Interviewer: The target is a heavy-metal-associated domain-containing protein from Bacteroidota: MIKVFKTNIDSPDHADLVKNSLLMKFPGFRIDFDLEDSDRILRVEGGYFRAEEISGCLKEHGFTCVDLPIDLSFDI

The starting antibody Fv, numbered sequentially along each chain, is: VH: EVQLQQFGAELVKPGASVKISCKASGYDFTGYTMDWVKQSHGKSLEWIGDIGTNSGEAVYNQKFKGKATLTVDKSSSTAYMELRSLTSEDTAIYYCARGYGGIGQHWGQGTSVTVSS VL: DIVMTQSPSSLSVSAGEKVTMSCKSSQSLLDIDTGYNYLAWYQQKPGQPPKLLISGATRRASGVPDRFTGSGSGTDFTLTISSVQAEDLAVYYCQNYLDFPATFGAGTKLELK

The predicted pose of the binder on its target:
């Protein structure tokens, strides 16, 4: 499962903090940031999870997190 | 300390509905999902579904679509499950659970539902 | 759905003995890129809700004694209790949480002689 999020994280130190926190909860996940993107992208990949589990973790660190639907499939 | 409070035993007639509750405390209710699990006597556990406690959006195991309805009340930090059109096959203990990625780290004590035949 | 098969259905042992129980999944629970297995073990004592023992096939939950050891990978998993104690009387369930819906095995009942 892959989900992508818009965040307000714009420093590598805060990205590392959040990544470590997410990996404590989801140790098998792949967590990637694109802080150069204007949306400060967070990409999460792993087994089953809900977007609220990710945004809840970011909220605990004082960051915003909005699910961005990955709709690049053949639905258009 | 995370606590999930479930109350009571419900004795209900076939064809009726029942709504059971799970009151959460000790954490930010809206920052997590809530899972629901059925355990029939002498049988294994069945995952019913989960609900996003901020969005109110539920995901259901196909086996329980049309049987179970999950809701939340953010103001009281309470999750609900309604079971409709009850039959003897619905007689079970029903748990709420919270965790990450579909595992249950914290469990309620369960609500026993008995459908009289 | 991923089918979880546990064996044996019950075990009867004396206190202090070592026990092992098996859990097999119909599909691999291994993420090859990370080496993570999406397999959990639960303990359920009579009249109580399930309690998480092990996640990731091998990671003991907080407060779980080190006599509980999870092992295995892919489709074959084992729970081992190195020296069974009286309080270990329970049913033990394995669970897949790789994909939706999460699914459980039928359980292994541990009894003391």

Designer: The structures and effects here are all predicted, so real binding may differ.

Interviewer: In which direction does HC T33F push predicted binding?

Designer: Sharply downward. HC T33, in CDR-H1, packs against the target's R50. With phenylalanine, the complex has no reliable placement, perhaps because the ring needs too much room.

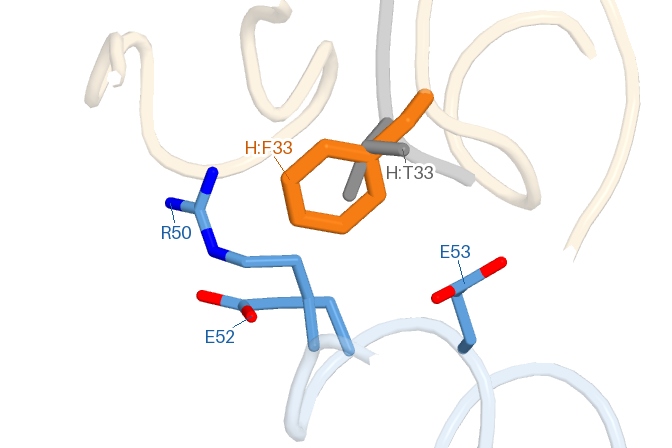
HC T33F near target R50, E52 and E53, with the old side chain gray, the new one orange and target residues blue. Dashes in these pictures mark polar contacts in a single prediction; a bond that most other predictions lack is treated as absent in the text.

Interviewer: Is binding impaired by HC T33W + HC G52S + LC D99S?

Designer: Yes, severely, the prediction says, and the docking becomes uncertain. HC G52 originally grazes the target's R50 and E52, and LC D99 its Y48. Tryptophan outsizes even phenylalanine, but the three effects can't be separated.

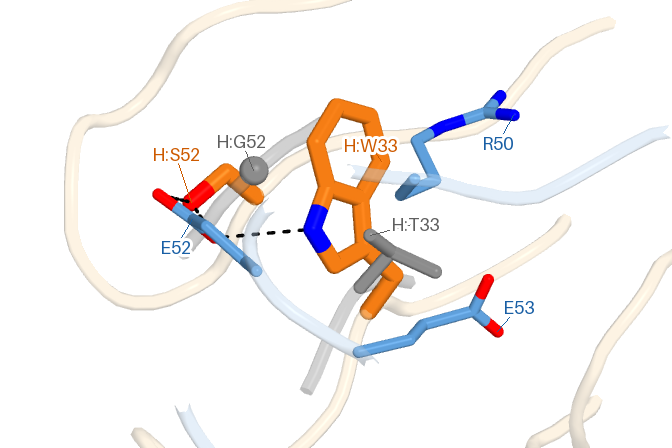
HC T33W + HC G52S beside target R50, E52 and E53.

Interviewer: Before I order LC Y36Q, does it hurt binding?

Designer: Yes, predicted binding suffers. This CDR-L1 tyrosine lies against the target's loop at P27 and G28. Glutamine keeps the G28 contact and hydrogen-bonds to the P27 backbone, which apparently can't replace a ring resting on proline.

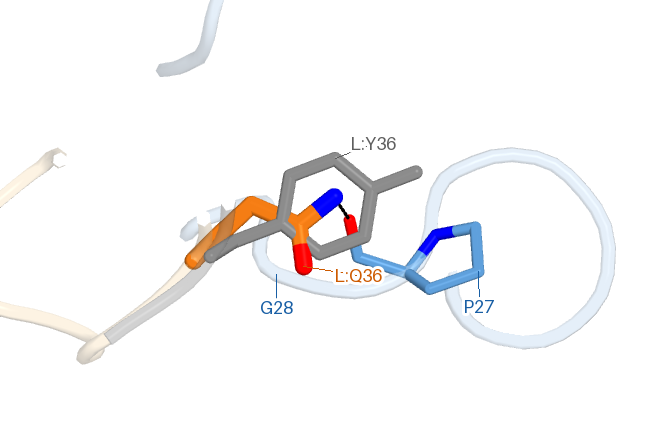
LC Y36Q with target P27 and G28.

Interviewer: Is HC D28W + HC T33H + LC Y38E predicted to improve on the best design so far?

Designer: No, it's a large step backward, with no trustworthy pose. It removes HC D28's salt bridge to the target's K59, disturbs HC T33 again, and puts a charge where LC Y38 covers the target's F29 and G47. Any of these could be costly.

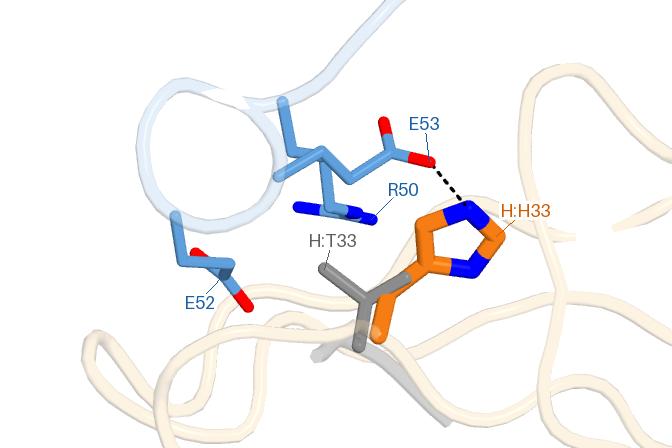
HC T33H near target R50, E52 and E53.

Interviewer: Does HC V59Y + HC G102K + LC F100Y raise, lower or preserve binding?

Designer: It lowers predicted binding greatly and leaves the pose unresolved. Beforehand, HC V59 rests on the target's R50, while LC F100 packs against its Y48 and HC G102 brushes it. All three grow, so crowding is plausible.

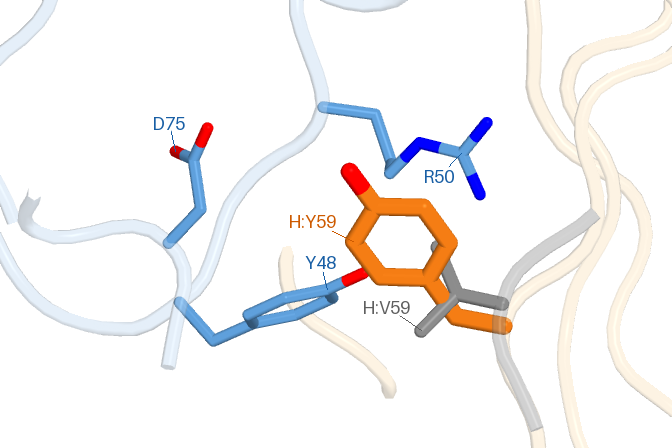
HC V59Y with target Y48, R50 and D75.

Interviewer: What's the binding outcome of LC Y38L?

Designer: A large predicted reduction, with no dependable structure. The CDR-L1 tyrosine packs on the target's F29 and G47 and hydrogen-bonds to the G47 backbone. Leucine is hydrophobic but offers neither the flat ring nor the hydroxyl.

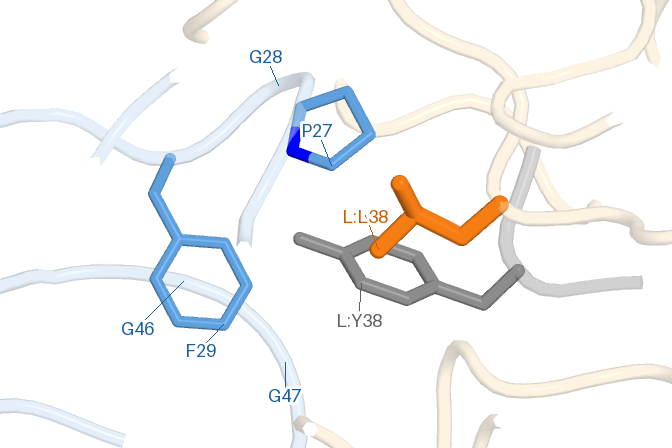
LC Y38L among target P27, G28, F29, G46 and G47.

Interviewer: Which way does HC T33D + LC Y36N move binding?

Designer: Far downward in the prediction, and the docking is again unclear. Aspartate could in principle pair with the target's R50, but the target's acidic E52 and E53 are nearby. Asparagine also removes the ring from the target's P27, so blame is uncertain.

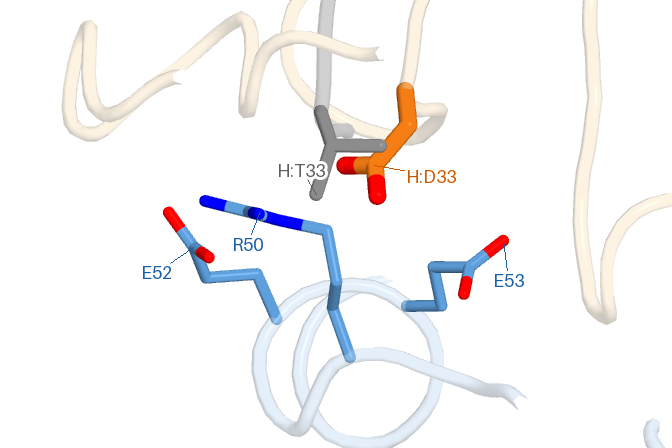
HC T33D beside target R50, E52 and E53.

Interviewer: Does HC Y100Q impair binding?

Designer: Not at all, it's predicted to enhance it, and this becomes the best design so far. Like tyrosine, the CDR-H3 glutamine packs on the target's K25 and F26, but it adds a hydrogen bond to the K25 backbone. A flexible amide may suit that helix end better.

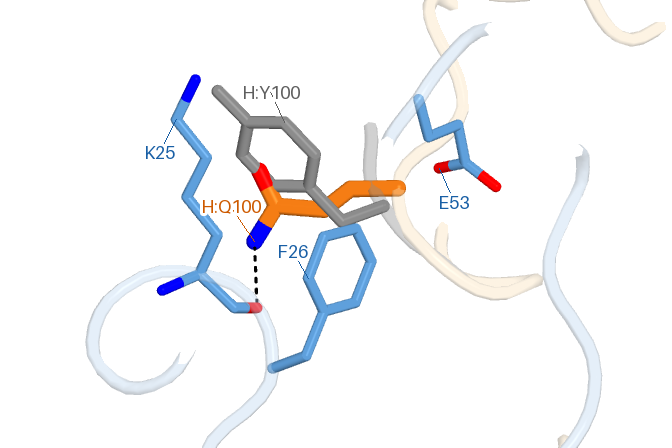
HC Y100Q with target K25, F26 and E53.

Interviewer: If I order LC L98Y on top of that, does binding suffer?

Designer: No, it's predicted to be essentially neutral, so leucine stays. This CDR-L3 position bonds to the target's Y48 backbone to backbone, which either residue can do. Tyrosine adds packing on the target's G47, but LC D31 loses a salt bridge to its R30, perhaps cancelling the gain.

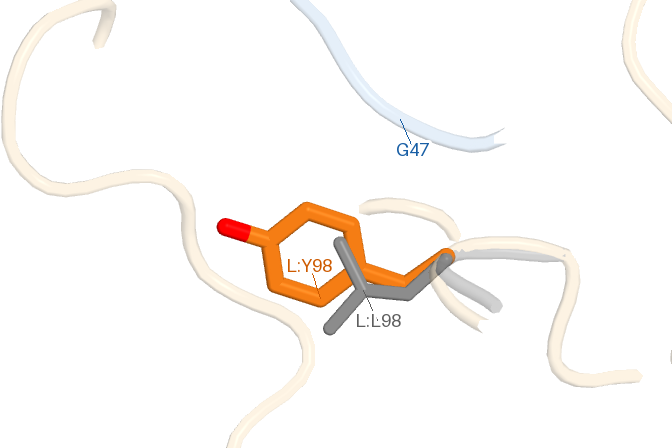
LC L98Y next to target G47.

Interviewer: With HC Q100 in place, does HC T33F beat the best design so far?

Designer: No, it's a major predicted step backward. Both threonine and phenylalanine pack on the target's R50 and E53, so the contacts don't explain it. A tight fit remains my guess.

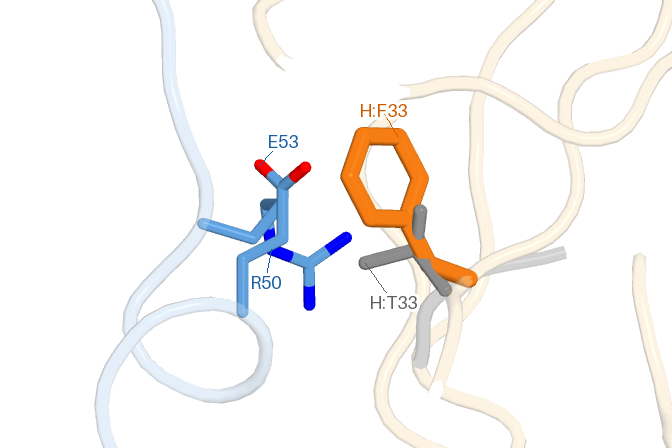
HC T33F against target R50 and E53.

Interviewer: Is binding raised, lowered or preserved by LC Y38F + LC A102L?

Designer: Raised, as modelled, and both carry forward. LC F38 gives up hydrogen bonds to the target's G28 and G47 backbone but covers F29, G46 and G47. Given leucine's result there, the ring seems more important than the hydroxyl.

In CDR-L3, LC L102 reaches the target's Y48, where alanine made no lasting contact, and framework HC W47 joins it. HC T53 and HC N54 gain backbone hydrogen bonds to the target's E52, while HC D28 and HC Y32 release its K59 and E60. Neither change can take sole credit.

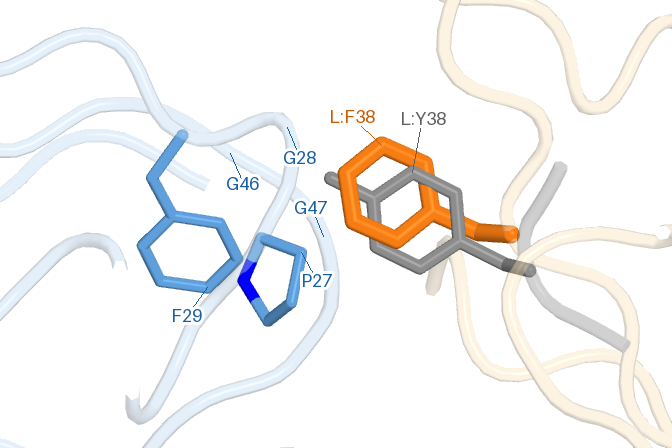
LC Y38F among target P27, G28, F29, G46 and G47.

Interviewer: What happens to binding with HC T33F + HC N54E + LC D31K?

Designer: A predicted reduction. HC F33 retains threonine's contacts, but HC N54E and neighboring HC T53 lose their bonds to the target's E52, possibly through acid repelling acid. LC D31 only skims the target's G28 and R30. Lysine there packs on its E45 and G46 and forms a salt bridge with E45, yet LC D33 and LC T34 stop packing on R30.

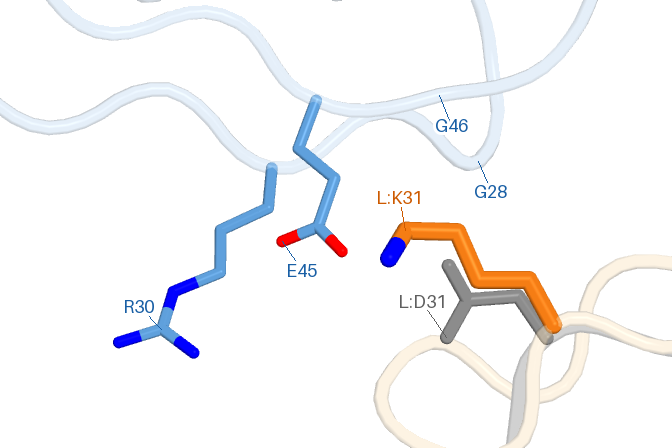
LC D31K with target G28, R30, E45 and G46.

Interviewer: In which direction does HC G31K + HC G99S + LC F100A push binding?

Designer: Upward, by prediction, making this the best design so far. In CDR-H1, lysine forms a salt bridge with the target's helical E60, where glycine had no stable contact. HC S99, like glycine, only grazes the target's E53, and LC A100 still packs on its Y48.

The gain survives losing HC T33's packing on the target's E53, HC D50's packing on R50 and HC T53's bond to E52. The new charge pair may help, but it isn't isolated.

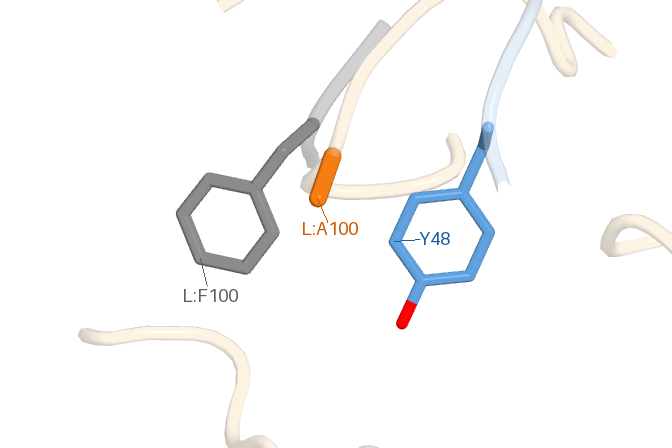
LC F100A beside target Y48.

Interviewer: Is binding impaired by LC R59K?

Designer: No, it's predicted to be preserved, and arginine stays. This CDR-L2 residue only brushes the target's P27, so lysine's loss of that contact seems to cost little.

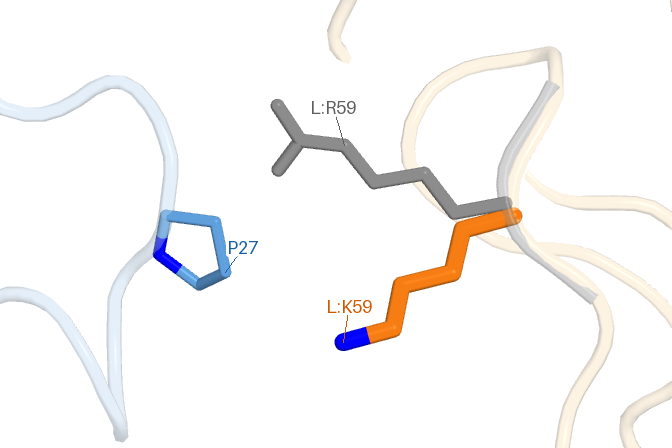
LC R59K near target P27.

Interviewer: Before LC R59G goes on the order sheet, does it hurt?

Designer: No, it's expected to be about neutral, and isn't kept. Glycine drops both the charge and the faint contact with the target's P27, suggesting neither matters much.

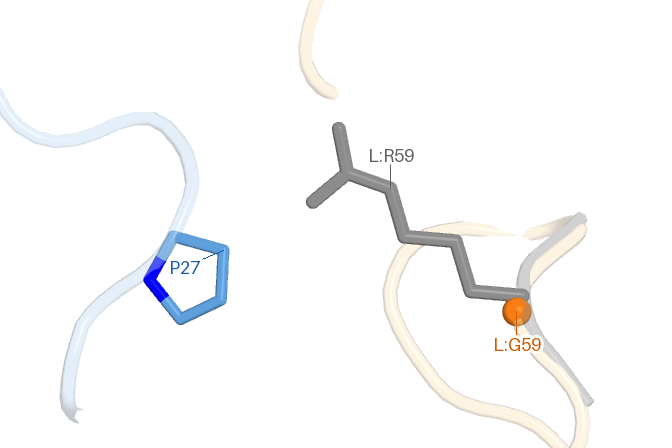
LC R59G near target P27.

Interviewer: Is HC V59Y alone predicted to improve on the best design so far?

Designer: No, it's roughly equal, so valine stays. Either residue in this CDR-H2 position just skims the target's Y48 and R50. That points to its companions in the fifth round's loss, although the surrounding design now differs.

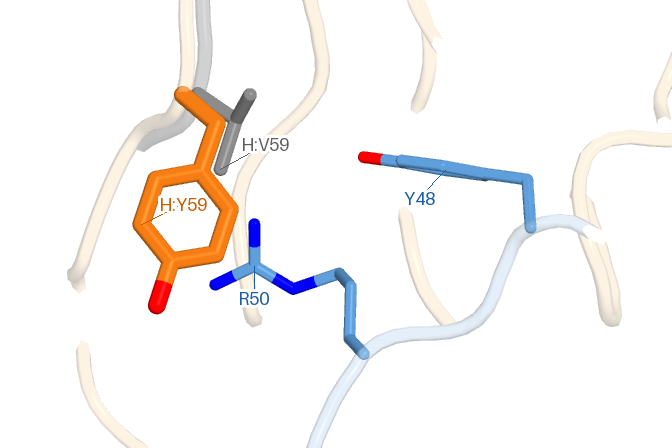
HC V59Y with target Y48 and R50.

Interviewer: Which design is best overall?

Designer: The one with HC G31K + HC G99S + HC Y100Q + LC Y38F + LC F100A + LC A102L. It has a confidently modelled interface and is predicted to bind far better than the start: VH: EVQLQQFGAELVKPGASVKISCKASGYDFTKYTMDWVKQSHGKSLEWIGDIGTNSGEAVYNQKFKGKATLTVDKSSSTAYMELRSLTSEDTAIYYCARSQGGIGQHWGQGTSVTVSS VL: DIVMTQSPSSLSVSAGEKVTMSCKSSQSLLDIDTGYNFLAWYQQKPGQPPKLLISGATRRASGVPDRFTGSGSGTDFTLTISSVQAEDLAVYYCQNYLDAPLTFGAGTKLELK

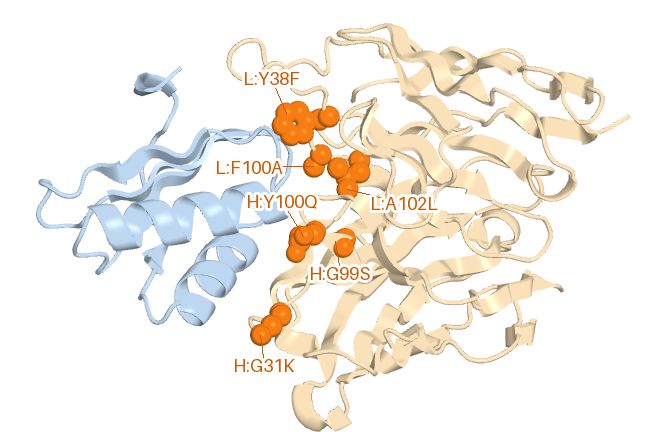
The final complex, with the target pale blue, the binder pale orange and side chains differing from the start as orange spheres.

Interviewer: What does this target want from a binder?

Designer: The predictions favor surrounding the target's Y48 with nonpolar side chains at HC W47, LC A100 and LC L102, backed by main-chain bonds from LC Y97 and LC L98. They favor aromatic rings at LC Y36 and LC F38, over the target's P27–F29 loop and G46–G47, and glutamine at HC 100 against its K25 and F26.

Opposite charges meet around these patches: HC D50 with the target's R50, LC D33 with its R30, and HC K31 with its E60. HC N54 and HC S55 hydrogen-bond to its E52.

LC 59 and HC 59 look tolerant. The predictions favor keeping the small threonine at HC 33, avoiding bulk there, and not trading either CDR-L1 ring for a nonaromatic side chain, even one that adds a hydrogen bond.